# Mutating a minibinder against an enterococcal universal stress protein

The target is a universal stress protein from an unclassified *Enterococcus*.

Target sequence: MNMYEKILVAVDGSKNAELALRHAVALAVKNDAELYILSIIDENAISHSSFAFSKVLAEEKELVRKEMEDHVDYAIDQGLTAVKPIVEIGNPKEYISSSVPTEENVDLIVIGATGKGRLTENAIGTTTNYVVQNAPCNVLVIKE

Starting binder sequence: MKKEAILYLKDKKTGEIIAIAKLIEDNPEDYLEKFENSPIFEEFLELGMSKEEIIEQFKKNFGI

The two are predicted to dock like this:
Amino acid sequence: MNMYEKILVAVDGSKNAELALRHAVALAVKNDAELYILSIIDENAISHSSFAFSKVLAEEKELVRKEMEDHVDYAIDQGLTAVKPIVEIGNPKEYISSSVPTEENVDLIVIGATGKGRLTENAIGTTTNYVVQNAPCNVLVIKE
Amino acid sequence: MKKEAILYLKDKKTGEIIAIAKLIEDNPEDYLEKFENSPIFEEFLELGMSKEEIIEQFKKNFGI
């Protein structure tokens, strides 16, 4: 019986998230695990453009949908048989560290050291730090 | 009662952190053998850390 049966990777379009995805897919293939690929659209990051909010949100949803299709295709191309994409709108900290891991009984969370919008690549992102501190399961953080 | 540890994978040449693992285990003494066969252990090996270094960090950071 493999130690990790369910792996969650969080993606946001950043370079570190892409690196985390590649590692998570490799781990899932090697361990014959289910892979949950989670993307969260953070409405608070959009709300400052309030007069165009609906248009910006629809564009973000479409971008995320296409990126998720690419992620799933990549995972299948690497030999993964159980891939479950999840797209949510809400708080990344809560979905990654609590809601999804609890609901799906996730054994391992894989996440990049920084996310979208980071100005320096030497810092650990606030979302990643929150996940490390609050997740109910093991966390693997990938940097560069 | 669950115990937690944070392990750091560092590049030997530069000292830069390459990966971080947060581990949660009820009984880390019993977990060590399982950890040696775990995906996180294998990932640290592939990223360039020796088996001895990974085990040493595990023991140190869990206090065993």
């Amino acid at each position: 019986m493999n130690m990790y049966e369910k792996i969650l990777v969080a993606v946001d379009g950043s370079k570190n998230a892409e690196l985390a995805l590649r590692h998570a897919v490799a781990l899932a293939v090697k361990n014959d695990a289910e892979l949950y690929i989670l993307s969260i659209i953070d409405e608070n990051a959009i709300s400052h453009s309030s007069f165009a909010f609906s248009k910006v949100l629809a564009e973000e949803k479409e971008l995320v949908r296409k990126e998720m299709e690419d992620h799933v295709d990549y995972a299948i191309d690497q030999g993964l048989t159980a891939v479950k994409p999840i797209v949510e709108i809400g708080n990344p900290k809560e979905y990654i560290s609590s809601s999804v891991p609890t609901e799906e009984n996730v054994d391992l969370i894989v996440i990049g050291a920084t996310g979208k919008g980071r100005l320096t690549e030497n810092a650990i992102g606030t979302t990643t730090n929150y996940v490390v501190q609050n997740a109910p399961c093991n966390v693997l953080v990938i940097k560069e | 009662m669950k115990k937690e540890a944070i392990l750091y994978l560092k590049d030997k040449k530069t000292g830069e952190i390459i990966a971080i693992a947060k581990l949660i285990e009820d009984n880390p003494e019993d977990y060590l053998e399982k950890f040696e066969n775990s995906p996180i252990f294998e990932e640290f090996l592939e990223l360039g850390m020796s088996k001895e270094e990974i085990i040493e960090q595990f023991k140190k950071n869990f206090g065993i």

All structures and changes in binding described here were predicted, not measured.

## Tyr8→Thr

Tyr8, in the binder's first strand, had no steady contact with the target. The predicted effect of replacing it with threonine was favorable, and this candidate became the current lead.

Thr8 made no steady contact either, so the interface does not explain the gain. Threonine suits β-strands and may have helped the binder's own fold.

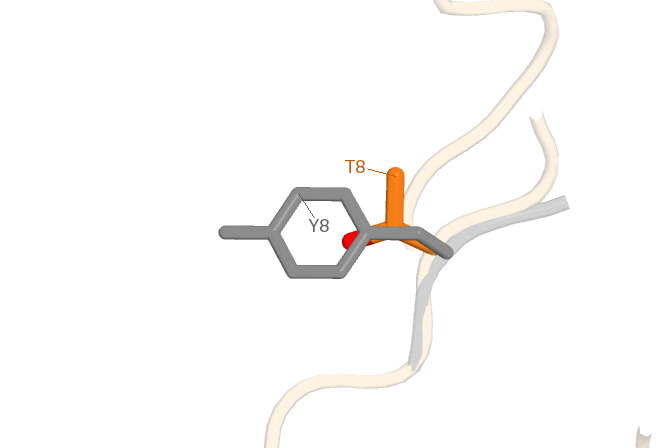
Tyr8→Thr, with no target residue near enough to draw; close-ups show the old side chain in gray, the new one in orange and target residues in blue. Each close-up shows one of several predicted models, with close polar atoms joined by dashes; only those that persist from model to model count as bonds in the text.

## Glu43→Val

Glu43, in the binder's second helix, hydrogen-bonded to the target's His23 and lay against both it and Leu140. In silico, the valine variant's affinity improved over the current lead, which it replaced.

Val43 gave up His23 and nestled against the target's Leu27 and Leu140. A nonpolar side chain probably suits these leucines better than a carboxylate, which is costly to strip of water. Elsewhere, the binder's Ile17 and Pro39 gained contacts with the target's Ile124 and Met3, respectively.

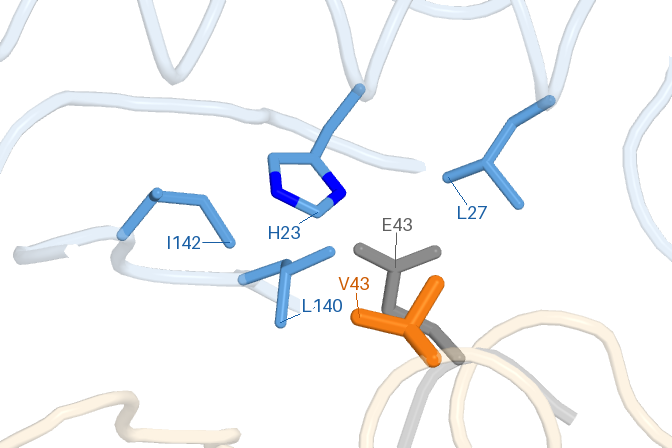
Glu43→Val, with the target's His23, Leu27, Leu140 and Ile142.

## Ile18→Leu

Ile18, in the binder's second strand, formed backbone hydrogen bonds with the target's Lys143 and Glu144 and rested against the latter. With leucine here, the binder was predicted to grip about as well, and Ile18 stayed.

Leu18 kept these interactions, although the binder's Ile17 lost touch with the target's Ile124. Backbone pairing can often tolerate an exchange between similar side chains.

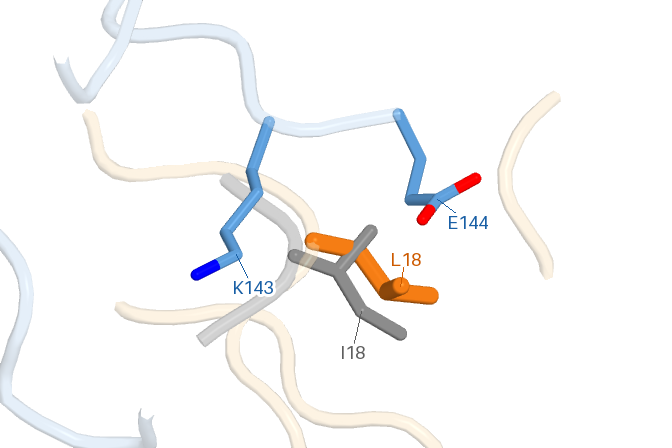
Ile18→Leu, with the target's Lys143 and Glu144.

## Glu16→Asn

The binder's loop residue Glu16 formed a salt bridge with the target's Lys143 but also sat near the negatively charged Glu121 and Glu144. For asparagine, the model expected binding to hold, and the current lead was unchanged.

Asn16 only grazed the target's Glu121 and Asn122. Removing the charge took away attraction and repulsion together, and the two may have canceled.

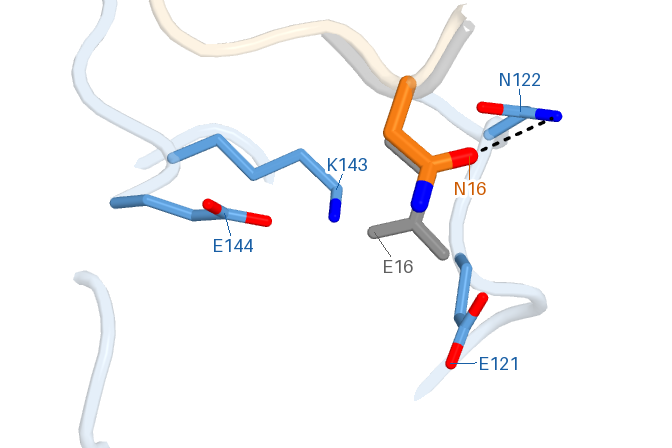
Glu16→Asn, with the target's Glu121, Asn122, Lys143 and Glu144.

## Ile20→Thr

Ile20, in the binder's second strand, packed against the target's Ile124 and Val141 and paired with the backbone of Val141. The predicted effect of threonine was severely detrimental, and the mutation was dropped.

The model could no longer place the binder reliably. Threonine keeps isoleucine's branching but is smaller and polar, which suggests that nonpolar bulk mattered at this hydrophobic patch.

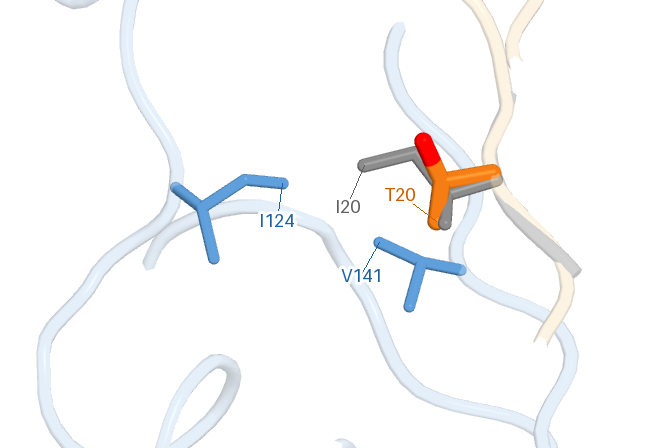
Ile20→Thr, with the target's Ile124 and Val141.

## Ile40→Asn

Ile40, in the binder's second helix, leaned on the target's Tyr4 and Leu108. With asparagine, computed affinity fell far below that of the current lead, so isoleucine remained.

Asn40 found no steady partner, and the binder shifted. Its Ala19, Ala21 and Leu23 picked up contacts, while Ile17 and Ile18 lost packing. A polar amide was probably a poor substitute for a hydrophobic side chain that helped seat the helix.

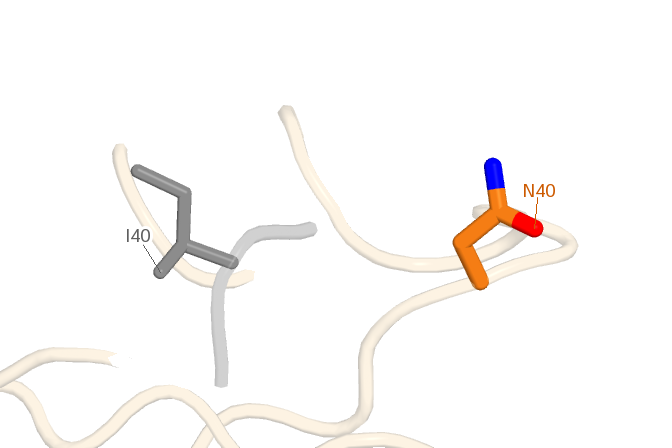
Ile40→Asn, with the old binder laid onto the new pose and no target residue near enough to draw.

## Glu16→Lys

This candidate reversed the charge of the binder's Glu16, which lay by the target's Lys143, Glu121 and Glu144. The modelled grip was about the same, and the mutation was not kept.

Lys16 merely brushed the target's Asn122 and formed no salt bridge with either glutamate. The sign of the charge seemed to matter little here.

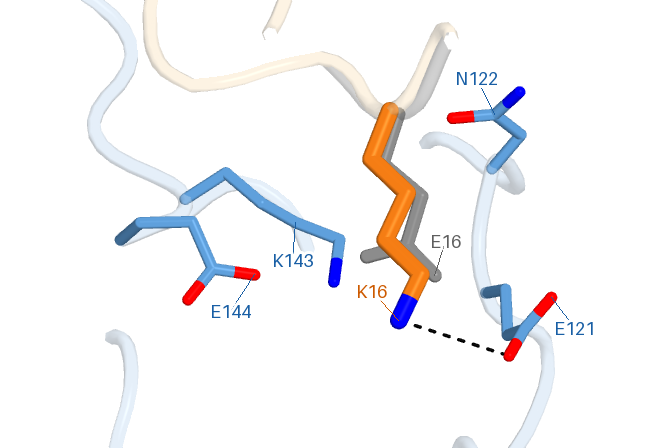
Glu16→Lys, with the target's Glu121, Asn122, Lys143 and Glu144.

## Ala19→Gly

Ala19, in the binder's second strand, made only slight contact with the target's Val141. For glycine, the model expected binding to fall, and the current lead stood.

Gly19 still skimmed Val141, but the binder's Ile17 let go of the target's Ile124, and its Ile18 lost both packing and backbone pairing with Glu144. Glycine's flexibility may have loosened this end of the strand, outweighing a new hydrogen bond from the binder's Lys22 to the backbone of the target's Ala135.

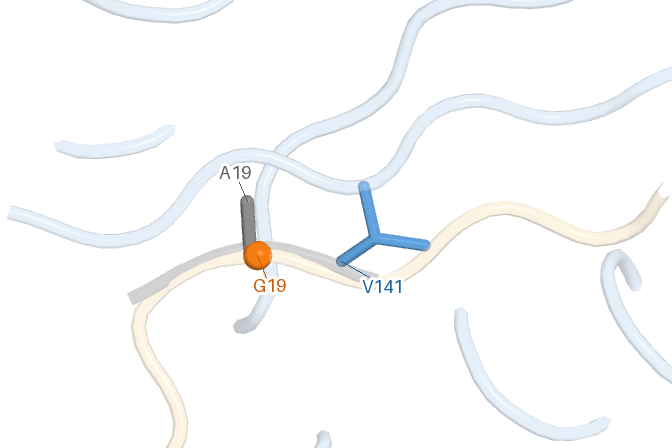
Ala19→Gly, with the target's Val141.

## Ser38→Asp

Ser38, in the loop just before the binder's second helix, touched the target's Met3. Aspartate had a favorable effect on predicted binding, and this candidate became the current lead.

Asp38 stayed against Met3, reached the target's Tyr4 as well, and hydrogen-bonded to it. That bond is a plausible source of the gain, since a carboxylate is a good acceptor for a tyrosine hydroxyl. The binder's Glu16 also no longer had a like-charge encounter with the target's Glu121.

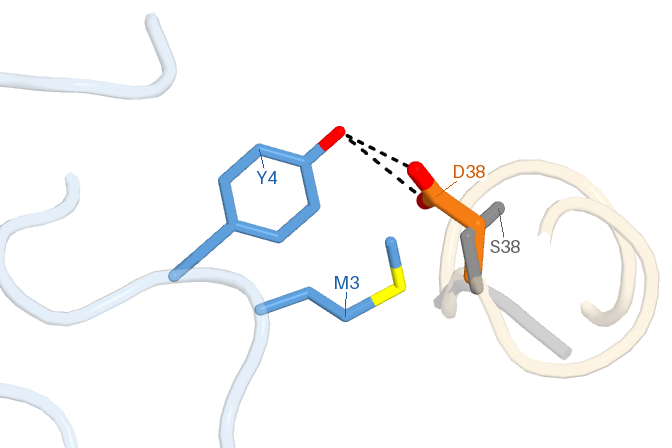
Ser38→Asp, with the target's Met3 and Tyr4.

## Glu46→Pro

In the current lead, Glu46 of the binder's second helix had only a glancing contact with the target's Lys30. In silico, the proline variant's affinity declined steeply, and it was set aside.

No dependable binding arrangement emerged. Losing so light a contact hardly explains this. More likely proline, which lacks a backbone amide hydrogen, disrupted a helix that presents several interface residues.

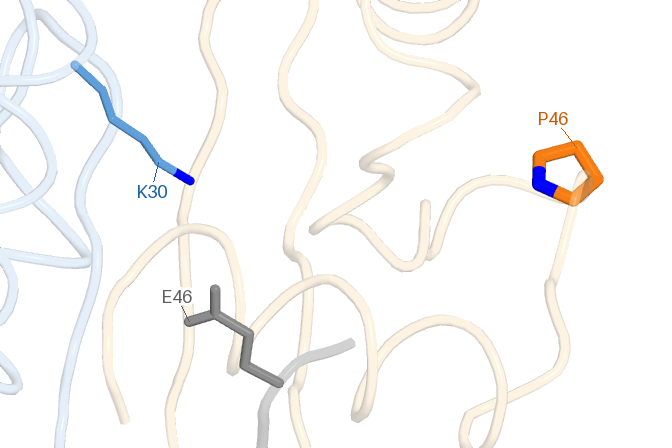
Glu46→Pro, with the variant laid onto the earlier design's pose beside the target's Lys30.

## Ile24→Val

Ile24, in the binder's second strand, lay against the target's Pro136 and Cys137, and its backbone hydrogen-bonded to Asn138. With valine, the predicted grip was much the same, so Ile24 was retained.

The shorter Val24 lost Pro136 but kept the Cys137 contact and the hydrogen bond, while the binder's Lys22 gained a bond to the backbone of the target's Ala135. Isoleucine's extra carbon appeared dispensable.

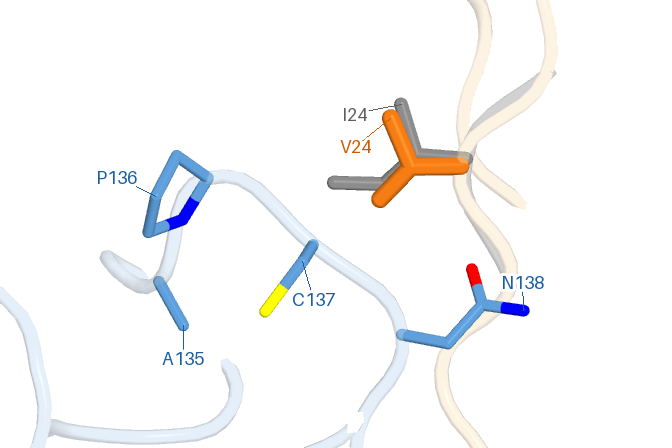
Ile24→Val, with the target's Ala135, Pro136, Cys137 and Asn138.

## Glu16→Tyr

The binder's Glu16 now rested against the target's Glu121 while keeping its salt bridge to Lys143. For tyrosine, the model expected binding to hold steady, and the mutation was not adopted.

Tyr16 spread across the target's Glu121 and Asn122 without the salt bridge. An aromatic ring apparently had no net advantage on this polar surface.

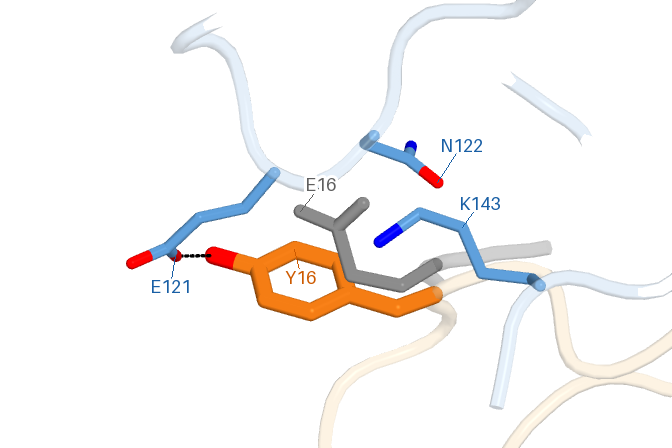
Glu16→Tyr, with the target's Glu121, Asn122 and Lys143.

## Glu16→Asp

This mutation shortened the binder's Glu16, which touched the target's Glu121 and paired with Lys143, while preserving its charge. The predicted effect on binding was neutral, and glutamate stayed.

Asp16 hydrogen-bonded to the target's Asn122 instead. Every substitution tried here lost the salt bridge without a clear penalty, suggesting that it contributed little overall.

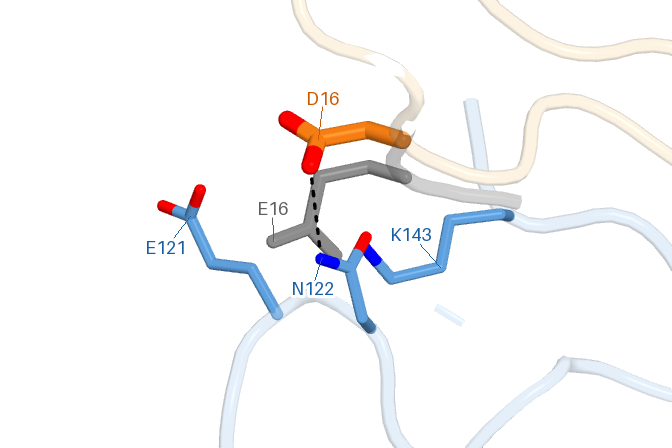
Glu16→Asp, with the target's Glu121, Asn122 and Lys143.

## Asp38→Met

The binder's Asp38 contacted the target's Met3 and Tyr4 and hydrogen-bonded to the tyrosine. The methionine variant's computed affinity declined relative to the current lead, which kept its place.

Met38 touched only Met3. The binder's Lys22 and Leu47 gained contacts with the target's Ala135 and His23, respectively, but these apparently could not make up for losing Tyr4.

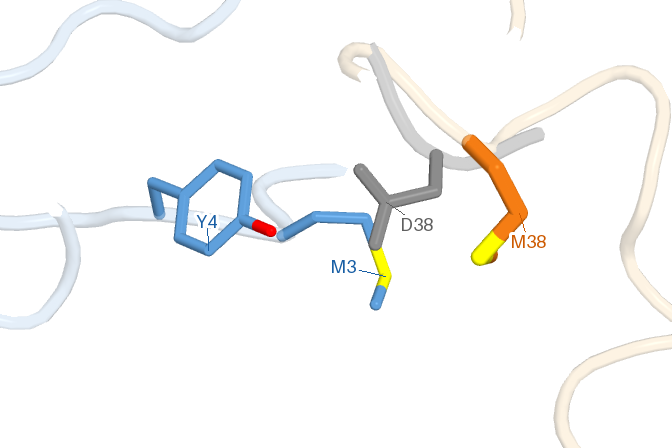
Asp38→Met, with the target's Met3 and Tyr4.

## Asp38→Leu

Here a branched hydrocarbon replaced the binder's Asp38, the partner of the target's Met3 and Tyr4. The binder was predicted to grip far worse, and aspartate was kept.

Leu38 also touched only Met3. The binder's Pro39 and Phe44 gained packing, while its Glu16 lost the salt bridge. Serine and aspartate can cap the start of a helix, whereas methionine and leucine cannot, so both nonpolar variants may have lost a cap along with the Tyr4 bond. The contacts do not clearly explain why leucine fared worse than methionine.

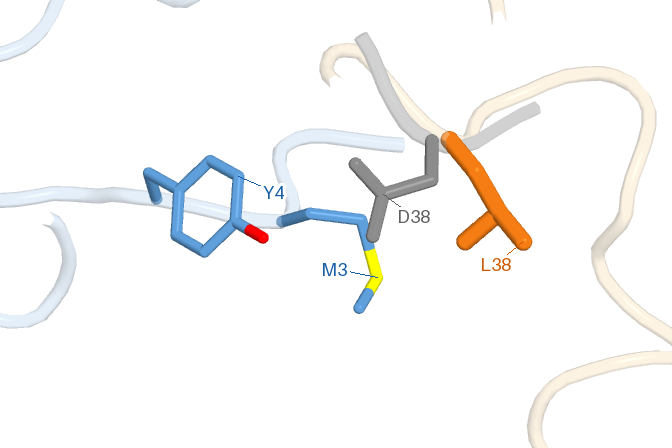
Asp38→Leu, with the target's Met3 and Tyr4.

## Leu23→Glu

Leu23, in the binder's second strand, made only marginal contact with the target's Asn138. For glutamate, the model expected binding to fall sharply, and the mutation was discarded.

The binder's placement became uncertain. Leu23 may have supported the binder's own core, or a charge may have been poorly tolerated beside the paired strands. Its sparse target contact was no guide to its importance.

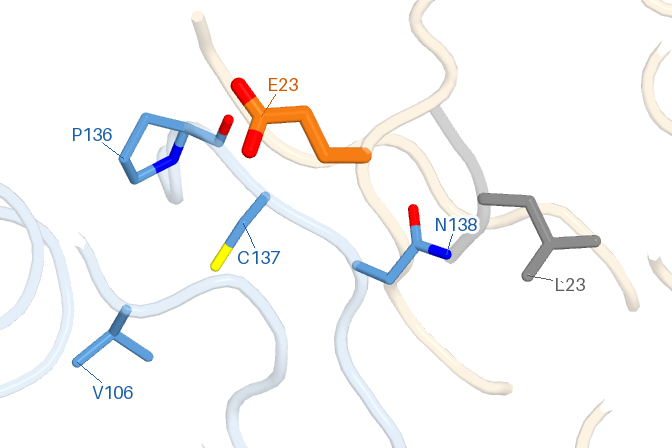
Leu23→Glu, with the variant laid onto the earlier design's pose beside the target's Val106, Pro136, Cys137 and Asn138.

## Ile20→His

This candidate put an imidazole ring in place of the binder's Ile20, which lay against the target's Ile124 and Val141. The predicted effect on binding was detrimental, so Ile20 remained.

His20 kept both packing and backbone pairing with Val141 but lost Ile124, while the binder's Ala21 and Lys22 added contacts. Histidine's greater bulk may explain why it fared less badly than threonine, yet both results suggest a preference for a nonpolar side chain.

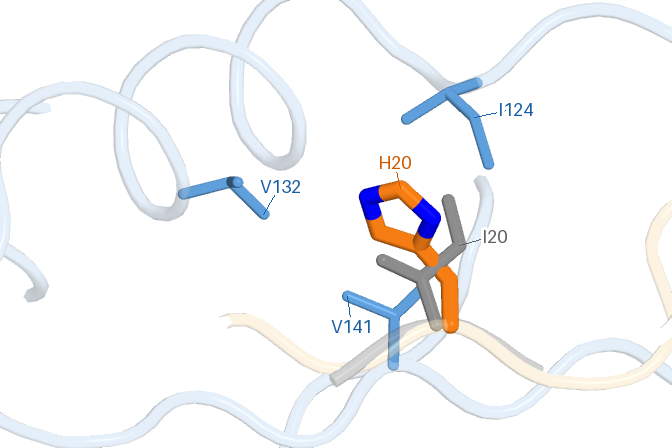
Ile20→His, with the target's Ile124, Val132 and Val141.

## Pro39→Ala

Pro39, at the start of the binder's second helix, sat against the target's Met3 and Tyr4. In silico, the alanine variant's affinity was on par with the current lead, and it was not carried forward.

Ala39 kept Tyr4 and traded Met3 for the target's Leu27, while the binder's Ile40 regained contact with the target's Leu108. A small nonpolar residue seemed sufficient here.

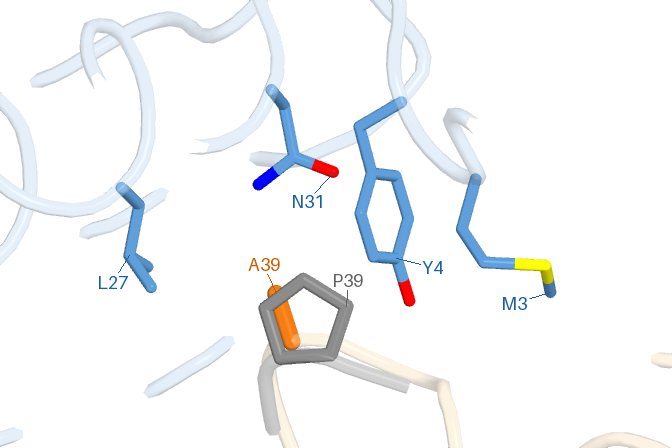
Pro39→Ala, with the target's Met3, Tyr4, Leu27 and Asn31.

## The resulting design

The best design overall carried Tyr8→Thr + Ser38→Asp + Glu43→Val. Its predicted binding was far better than that of the starting binder, and its interface was modelled with confidence.

Final binder sequence: MKKEAILTLKDKKTGEIIAIAKLIEDNPEDYLEKFENDPIFEVFLELGMSKEEIIEQFKKNFGI

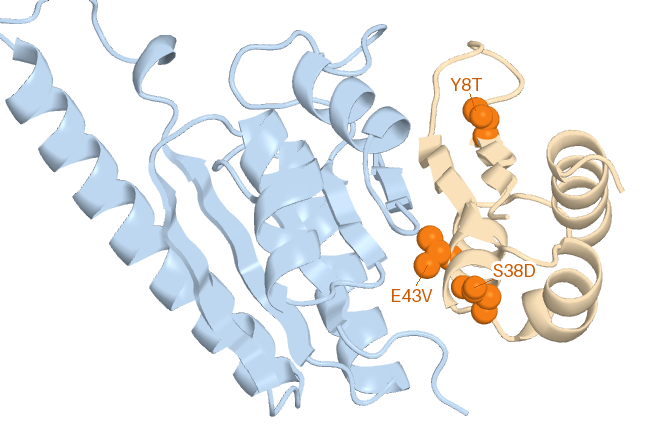
The whole final complex, with the target in pale blue, the binder in pale orange and the side chains that differ from the start as orange spheres.

## What this target wants from a binder

The predictions favor a binder strand that pairs, through the backbones of residues 18, 20 and 22, with the target's Lys143, Val141 and Val139. Binder position 20 did best with hydrophobic isoleucine against the target's Ile124 and Val141. The binder's Lys22 also bonded to the backbone of the target's Val132, although it was never varied. Positions 18 and 24 accepted similar aliphatic residues.

Beside this strand, the predictions favor a helix with nonpolar side chains: isoleucine at binder position 40 against the target's Tyr4, and valine at 43 against its Leu27 and Leu140. Just before the helix, they favor aspartate at 38, hydrogen-bonded to the target's Tyr4. Proline or alanine served at binder position 39, and position 16 tolerated every residue tried. Away from the interface, threonine was preferred to tyrosine at 8.

The predictions argue against polar residues at binder positions 20 and 40, and against large nonpolar ones at 38. They also warn against glycine at 19, glutamate at 23 and proline at 46, positions that had little target contact but probably helped keep the binding strand and helix in shape.